The target is a DUF1493 family protein.

Target sequence: MNEEINLEKLKKLMTHTFGVGDVSLDTKVNELNTLSEDNEHFIKLFQNEFNVNMESFSYYEYFEEDEFILLSVLKRIFPMIRKKKKPLKVKHLLSVIRNGKWFDP

Starting antibody Fv, with VH and VL each numbered sequentially: VH: QVQLVQSGAEVKKPGSSVKVSCKASGGSSRNYQSHWVRQAPGQGLEWMGGITLYSGLTDYNQRFKGRVTITADESTSTAYMELSSLRSEDTAVYYCARDNGKKQSRYLLHYWGQGTLVTVSS VL: DIVMTQTPLSLSVTPGQPASISCRSSQSRKTKNGGYPIHWYLQKPGQSPQLLIYFASKRASGVPDRFSGSGSGTDFTLKISRVEAEDVGVYYCMQYSFFTYTFGQGTKLEIK

Here is the predicted structure of the unmutated complex.
């Protein structure tokens, strides 16, 4: 299946899951202003739609977990405990589709 | 501004089906979600399901599983809701609703149609 | 499944007096930027629902500033600083989650 078909399928999946209209190769899926549950759902749909092995995918390297207020305050005061999330770009997801299993960018 | 115009009221017998249409006008975006919400007499609002026009993908309220089918004709900006195996308790006003096609507004129902009364009686 | 619980289910208010309607979600939901997908609708007698407040606190276009929304976590409030006759109807809170829309039971507002 060529890259154009995969990109179109991925755009449709993102539009459905996140309600986003403009999707490009450089779009960062994890910088959309989305609900955390939609992000988890997207990963499951992505795996199923493209039949990708996601066993090596480390979800919390890319997406935030819900935090209670005290932890958020501590991260503001002590920046060294803040963990920066790796970007998750559409073009990387296309490479994962080609590979048939997840790998880090 | 977006306007949603629904098909007219219908009277149906138990066991039959009804198909309600909802035509959108005045908007430029085709990347929106269209939803159906019903309201039985004297009751609250109940979401039935929705469709993402760009993808054709649907999601349904489990309470209607197997009885509701939502479709869309992207070229005419028209969504359809079909409810089968009608019962008297399906007597309700059926609304279509949609987002405005902009970021983050897709998490809410911004525009609403005028409603379509479906009466199920023997 | 998410349950949205409104209180009170009915209230009767003297014109010019304030009104407050509470909405409680069984599960908190929040976007990356901290937005709560909690919205308030008014259904006036004989009309379709209309959006009043979105993302807990933002007023929809054309909505008077006597309407305000607040809240966080699971507890949200719609306030009307001074009730007017045209404010009668049923108020619904709604939460979006997993491509699903869940409405509260509604709160009927009447004028004394």
């Amino acid at each position: 299946m060529n890259e154009e078909i995969n990109l179109e399928k991925l755009k449709k999946l993102m539009t459905h899951t996140f309600g986003v209209g403009d999707v490009s190769l450089d779009t960062k899926v994890n910088e959309l202003n989305t609900l955390s549950e939609d992000n988890e759902h997207f990963i499951k749909l992505f795996q199923n739609e493209f039949n990708v092995n996601m066993e090596s995918f480390s979800y919390y390297e890319y997406f935030e977990e819900d935090e209670f207020i005290l932890l958020s305050v501590l991260k503001r005061i002590f920046p060294m405990i803040r963990k920066k999330k790796k970007p998750l770009k559409v073009k990387h997801l296309l490479s994962v589709i080609r590979n048939g299993k997840w790998f880090d960018p | 501004q977006v306007q949603l115009v629904q098909s007219g009221a219908e009277v149906k017998k138990p066991g039959s089906s009804v198909k309600v249409s909802c035509k959108a006008s005045g908007g430029s975006s085709r990347n929106y979600q269209s939803h159906w919400v019903r309201q039985a007499p004297g009751q609250g609002l109940e979401w039935m399901g929705g469709i993402t026009l760009y993808s054709g993908l649907t999601d349904y309220n489990q309470r209607f599983k197997g009885r509701v089918t939502i479709t869309a004709d992207e070229s005419t900006s028209t969504a359809y809701m079909e409810l089968s195996s009608l019962r008297s308790e399906d007597t309700a006003v059926y609304y279509c609703a949609r987002d405005n096609g902009k970021k983050q507004s897709r998490y809410l129902l911004h525009y609403w149609g005028q409603g379509t009364l479906v009466t199920v009686s023997s | 499944d998410i349950v949205m619980t409104q209180t009170p289910l009915s209230l009767s208010v003297t014109p010019g007096q304030p009104a407050s309607i509470s909405c409680r979600s069984s599960q908190s939901r929040k976007t990356k930027n901290g937005g709560y997908p909690i919205h308030w609708y008014l259904q006036k007698p004989g009309q379709s629902p209309q959006l009043l407040i979105y993302f807990a606190s933002k007023r929809a276009s054309g909505v008077p500033d006597r309407f305000s929304g607040s809240g966080s976590g699971t507890d949200f409030t719609l306030k009307i600083s001074r009730v007017e006759a045209e404010d009668v109807g049923v108020y619904y809170c709604m939460q979006y989650s997993f491509f699903t829309y869940t409405f509260g039971q509604g709160t009927k507002l009447e004028i004394k």

All structures and effects on binding described here come from computation, and none has been measured.

## Variant 1: VL R29->M + VL P37->L

Both swaps are in CDR-L1, where R29 forms a salt bridge with target E37 and P37 rests against target L35. Predicted affinity falls, and the starting design remains the incumbent. The variant cannot be placed reliably on the target, so its contacts are unknown. Losing the charge pair is a plausible cost, but replacing the rigid proline could also disturb the loop.

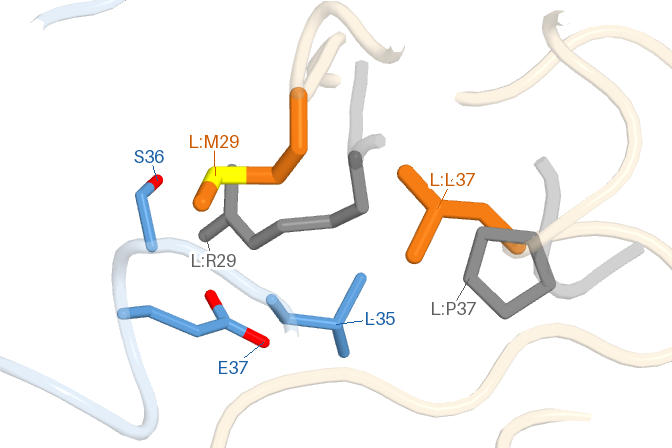
VL R29->M + VL P37->L overlaid on the incumbent's pose, with old side chains in gray, new ones in orange and target L35, S36 and E37 in blue. Dashes in these pictures mark polar contacts in a single prediction; the description keeps to bonds found in a majority of the models.

## Variant 2: VL N33->D

VL N33, in CDR-L1, lies against the target's own N33 and hydrogen-bonds to it through both backbone and side chain. Predicted affinity is essentially unchanged, and the incumbent stays. Aspartate keeps these contacts, probably because it has a similar shape and can still accept a hydrogen bond. Elsewhere, VH Q33 loses its bond to the backbone of target H16, and VH T52 its packing against that histidine.

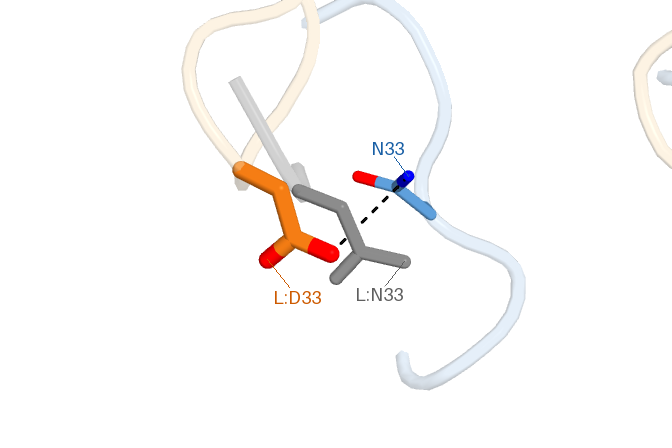
VL N33->D beside target N33.

## Variant 3: VL T31->W

T31 in CDR-L1 hydrogen-bonds to target N33 and sits along the target loop from N33 to L35. With tryptophan here, the modelled interface deteriorates. No dependable pose emerges, though a reasonable guess is that the large, rigid indole does not fit so close to the loop.

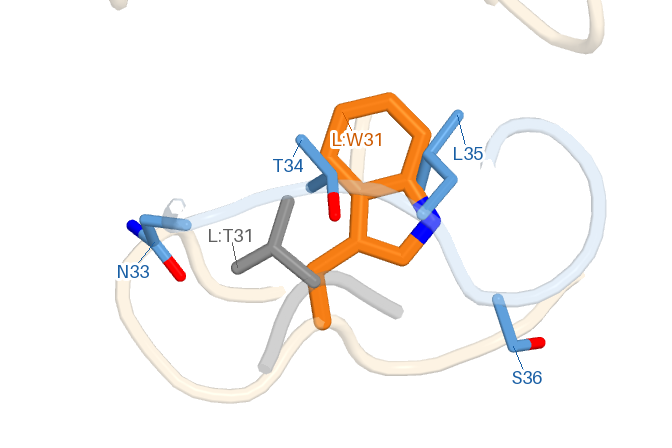
VL T31->W superimposed on the incumbent's pose, near target N33, T34, L35 and S36.

## Variant 4: VH D59->T + VL T31->R

VH D59 in CDR-H2 only grazes target H16, while VL T31 contacts target N33, T34 and L35. The pair lowers predicted affinity and leaves the binding geometry uncertain. A long, charged arginine may suit the target loop poorly, but its effect cannot be separated from the loss of the aspartate.

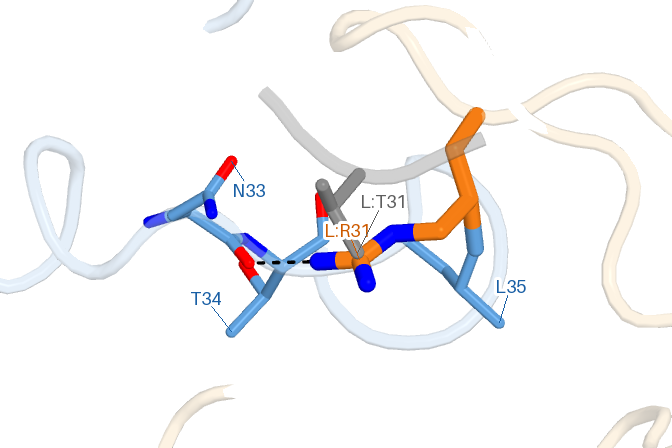
VL T31->R with target N33, T34 and L35.

## Variant 5: VH D59->S + VL S97->A

VH D59 has only marginal contact with target H16, and VL S97 in CDR-L3 hydrogen-bonds to target E37. The modelled interface deteriorates, with no pose firm enough to read contacts from. Alanine has no hydroxyl to offer the glutamate, which may explain part of the decline, although the VH swap could also contribute.

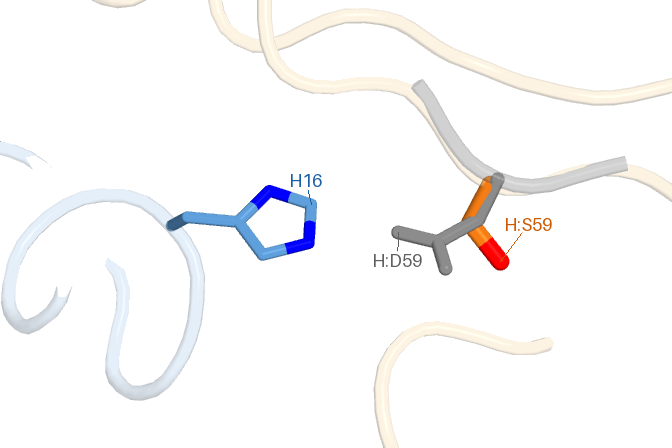
VH D59->S placed on the incumbent's pose, next to target H16.

## Variant 6: VL R29->N

This swap changes only the CDR-L1 arginine that lies against target E37 and pairs with its charge. Predicted affinity falls. The variant's placement is unresolved, but asparagine is short and neutral and cannot form the salt bridge. Together with variant 1, this suggests that a positive charge is useful here.

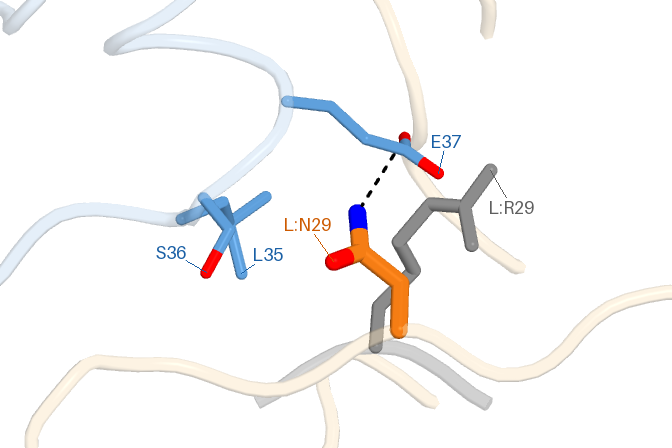
VL R29->N near target L35, S36 and E37.

## Variant 7: VH R106->K + VL F99->R

VH R106 in CDR-H3 rests on target G19, and VL F99 in CDR-L3 scarcely reaches target H16. Predicted affinity rises sharply, and both swaps pass into a new incumbent.

VH K106 lies along target T17, F18 and G19, hydrogen-bonds to the backbone of H16 and T17, and forms a salt bridge with D38. VL R99 touches and hydrogen-bonds to target H41, and VL Y96 gains a bond to target D38. Meanwhile, VH N31 loses its bond to the target G21 backbone, and VL F98 its contact with target H41. Lysine's compact charged tip may fit between backbone carbonyls and the aspartate better than arginine's broad one. Both new residues add contacts, however, so neither can take sole credit.

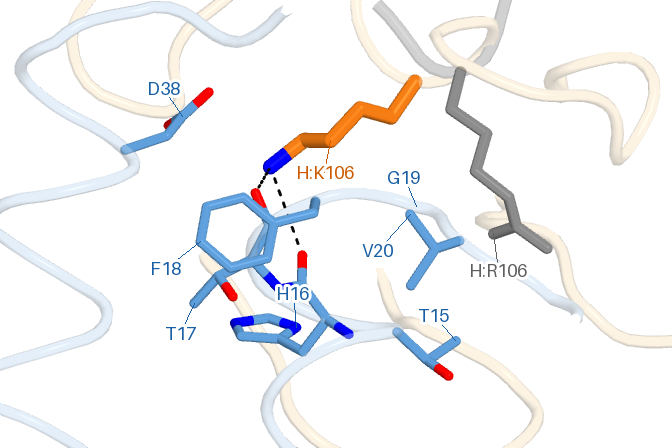
VH R106->K among target residues T15 to V20 and D38.

## Variant 8: VL K32->V

In the incumbent, K32 of CDR-L1 bonds through its backbone to target N33 and T34 and forms a salt bridge with target E64. The modelled interface deteriorates. Valine keeps the backbone bond to T34 and touches N33 and E64, but has no polar interaction with either. Hydrogen bonds from VL S97 and F98 to target E37, and from VH D59 to target H16, also disappear. Added packing by VL Y96 and F98 apparently cannot replace these polar links.

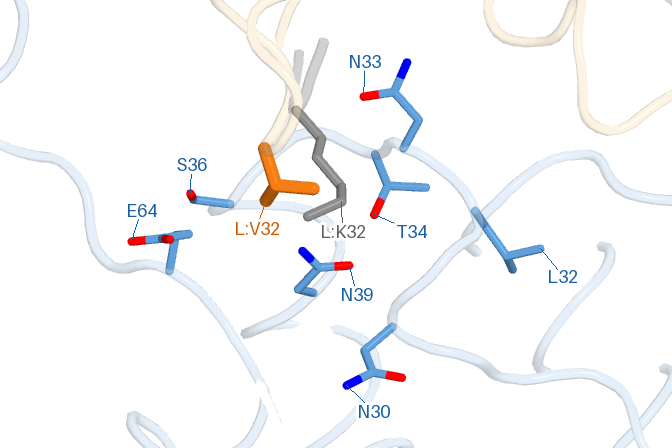
VL K32->V with nearby target residues, including N33, T34 and E64.

## Variant 9: VH N31->S

N31 in CDR-H1 touches target T15 and G21 and hydrogen-bonds to the backbone of target V20. Predicted affinity holds about level, and the swap is not kept. Serine makes no lasting contact with the target, which suggests that the asparagine's contacts add little overall.

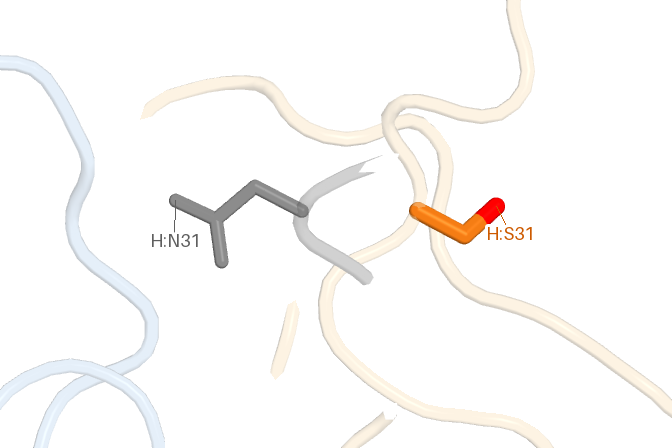
VH N31->S with the incumbent overlaid on the new pose and no target residue near enough to draw.

## Variant 10: VH L57->S + VL T31->I

VH L57 in CDR-H2 leans on target H16, while VL T31 lines target N33 to L35 and hydrogen-bonds to N33. Predicted affinity falls steeply. Both new residues keep their packing partners, but isoleucine cannot make threonine's hydrogen bond. CDR-L1 rearranges its bonds to the target, and the bonds from VH D59 to target H16 and VL Y96 to target D38 are lost. Serine may cover the histidine too thinly, or isoleucine may shift CDR-L1; this variant cannot distinguish the two.

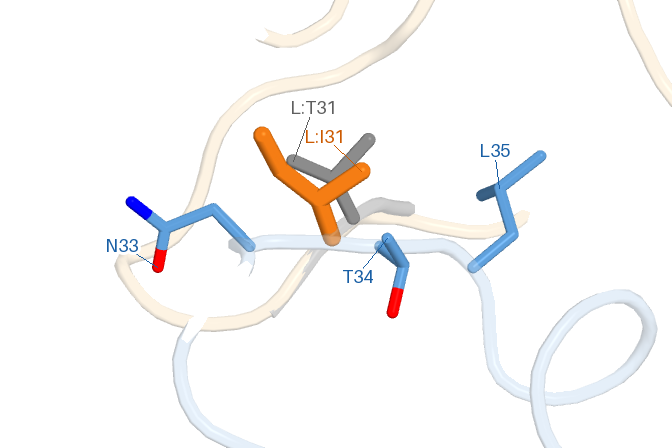
VL T31->I alongside target N33, T34 and L35.

## Variant 11: VH N31->D + VH L57->K

VH N31 contacts target T15, V20 and G21, and VH L57 covers target H16. The modelled interface deteriorates badly, and no trustworthy pose is found. Both swaps put a charge where a neutral side chain sat, which could carry a desolvation cost. Since VH position 31 tolerates serine, the loss of leucine is a suspect, though aspartate may bring problems of its own.

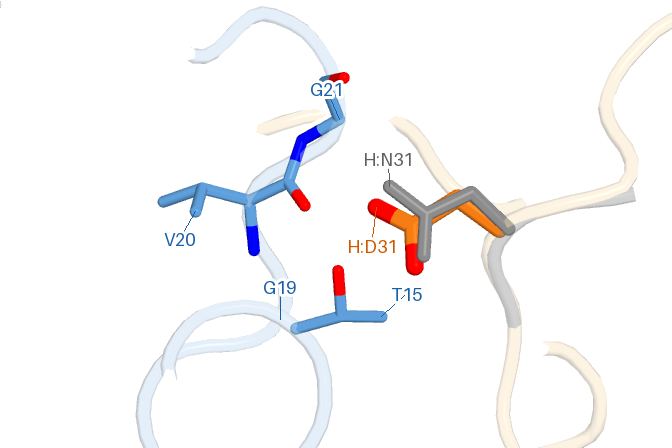
VH N31->D mapped onto the incumbent's pose, with target T15, G19, V20 and G21.

## Variant 12: VL Y96->H + VL R99->H

In CDR-L3, Y96 touches target L35 and hydrogen-bonds to target D38, while R99 lies against and bonds to target H41. A large fall in predicted affinity follows. The pose is too uncertain to show new contacts. Histidine is shorter than either residue and mostly uncharged, so it may fail to reach one or both partners.

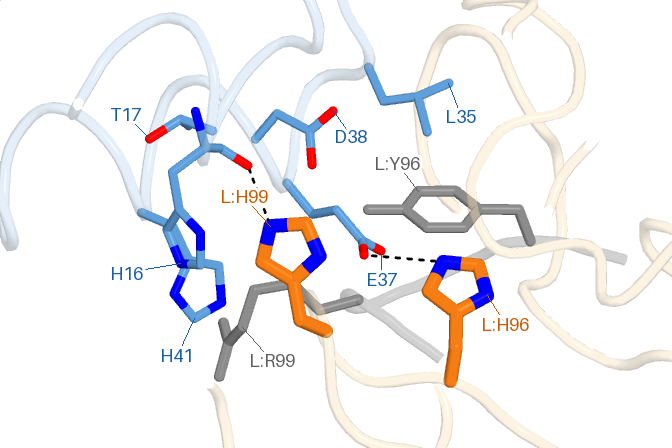
VL Y96->H + VL R99->H with target H16, T17, L35, E37, D38 and H41.

## Variant 13: VL T31->L

The CDR-L1 threonine still lies along target N33, T34 and L35, with a hydrogen bond to N33. The modelled interface improves, and this variant becomes the incumbent. Leucine touches the same residues without that bond, so better nonpolar packing probably outweighs its loss.

Shape seems to matter: leucine is smaller than tryptophan, lacks arginine's charge and branches farther from the backbone than isoleucine. The last two comparisons are tentative, since those variants each carry another swap.

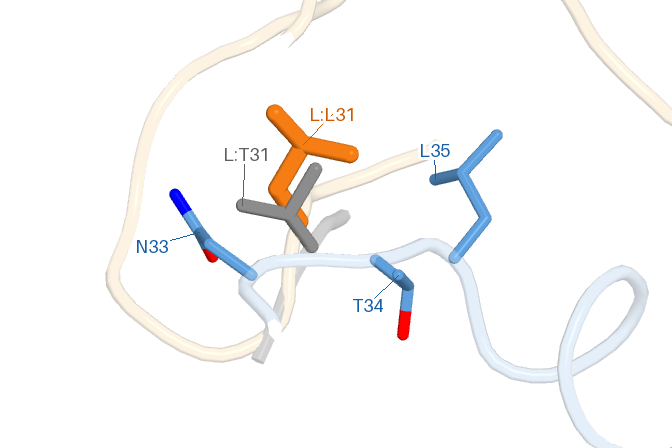
VL T31->L against target N33, T34 and L35.

## Variant 14: VH K106->S + VL S97->Y

VH K106 runs along target T17 to G19, bonds to the T17 backbone and pairs with D38. VL S97 hydrogen-bonds to target E37. Predicted affinity falls heavily.

Serine at VH 106 has no stable target contact, whereas the VL tyrosine keeps a bond to target E37 and adds packing there and on L35. CDR-H2 loses contacts with target T15 and H16, although other VH residues gain bonds to the target backbone. Removing the lysine is the likelier cause, but the bulky tyrosine may also displace the binder.

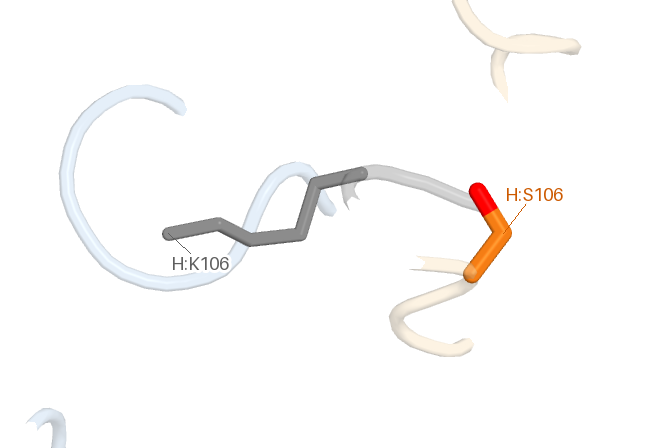
VH K106->S with the incumbent superimposed on the new pose and no target residue within drawing range.

## Variant 15: VH K103->Q + VL F98->N

VH K103 in CDR-H3 has no persistent target contact. VL F98 in CDR-L3 rests against target E37 and bonds to it through its backbone. Predicted affinity rises, and the incumbent takes on both swaps.

VH Q103 hydrogen-bonds to the backbone of target F18 and N33 and touches G19 and V20, while neighbouring VH Q104 gains a bond to the target N33 side chain. VL N98 keeps only the backbone bond to target E37. The glutamine's amide, which can both donate and accept hydrogen bonds, plausibly helps by bridging these target segments, but neither swap is tested alone.

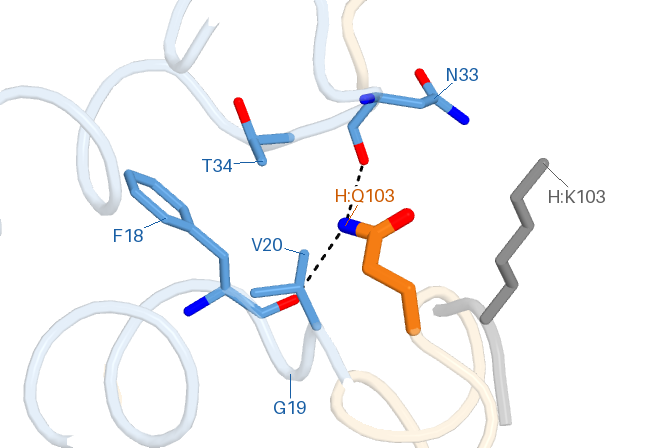
VH K103->Q with target F18, G19, V20, N33 and T34.

## Variant 16: VH K106->Y

This CDR-H3 lysine links the target T17 backbone to target D38 while lying across T17 to G19. With tyrosine, the modelled interface deteriorates. The packing and backbone bond survive, but an ordinary hydrogen bond replaces the salt bridge. VH Q103 and Q104 lose some contact, and VL R99 moves its hydrogen bonding from target H41 to H16. Filling the space seems insufficient without a compact positive group near the aspartate.

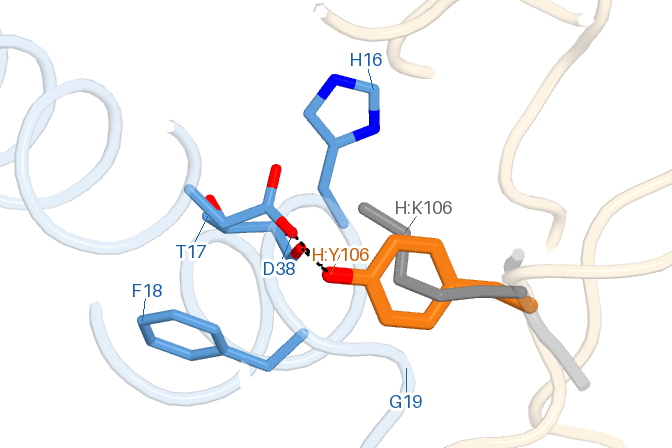
VH K106->Y amid target H16, T17, F18, G19 and D38.

## Variant 17: VH D59->T

D59 in CDR-H2, a marginal contact in the starting design, hydrogen-bonds to target H16 in the incumbent. Predicted affinity falls by a wide margin. Threonine hardly reaches the histidine, suggesting that the carboxylate is an important acceptor for it. Losing this aspartate may also have hurt variants 4 and 5, although the bond is absent from their parent design.

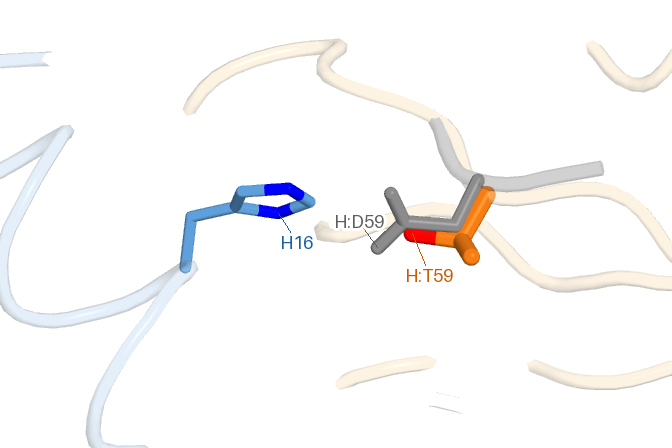
VH D59->T beside target H16.

## The resulting design

The best design is variant 15, which carries VH K103->Q + VH R106->K + VL T31->L + VL F98->N + VL F99->R. Its predicted affinity is far above that of the start, and its interface is modelled with moderate confidence.

Final sequence: VH: QVQLVQSGAEVKKPGSSVKVSCKASGGSSRNYQSHWVRQAPGQGLEWMGGITLYSGLTDYNQRFKGRVTITADESTSTAYMELSSLRSEDTAVYYCARDNGKQQSKYLLHYWGQGTLVTVSS VL: DIVMTQTPLSLSVTPGQPASISCRSSQSRKLKNGGYPIHWYLQKPGQSPQLLIYFASKRASGVPDRFSGSGSGTDFTLKISRVEAEDVGVYYCMQYSNRTYTFGQGTKLEIK

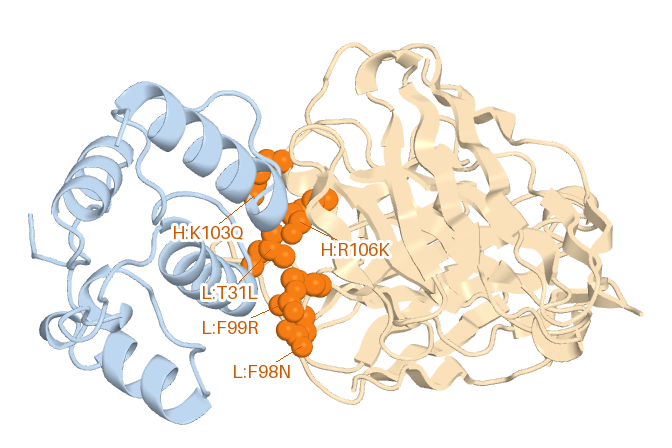
The whole final complex, with the target in pale blue, the binder in pale orange and side chains that differ from the start as orange spheres.

## What this target wants

The predictions favor positive charges and hydrogen-bond donors facing the acidic helix residues E37 and D38 of the target. Lysine is the preferred residue among those tried at VH 106, and it shares D38 with VH Y107 and VL Y96. VL R29, VL S97 and the backbone of VL 98 meet E37, while VL R99 reaches nearby target H41.

Around target H16, the favored arrangement is aspartate at VH 59, with packing from VH T52 and L57. The target loop from N33 to L35 prefers a medium-sized nonpolar side chain, leucine, at VL 31. Glutamine at VH 103 appears to tie that loop to target F18 to V20, and VL 32 does better with lysine than valine. Serine at VH 31 and aspartate at VL 33 are tolerated without gain.

The predictions argue against removing the charge at VH 59, VH 106, VL 29 or VL 32, and against tryptophan at VL 31. On the weaker evidence of paired swaps, they also discourage small polar or charged residues at VH 57 and histidines at VL 96 and 99.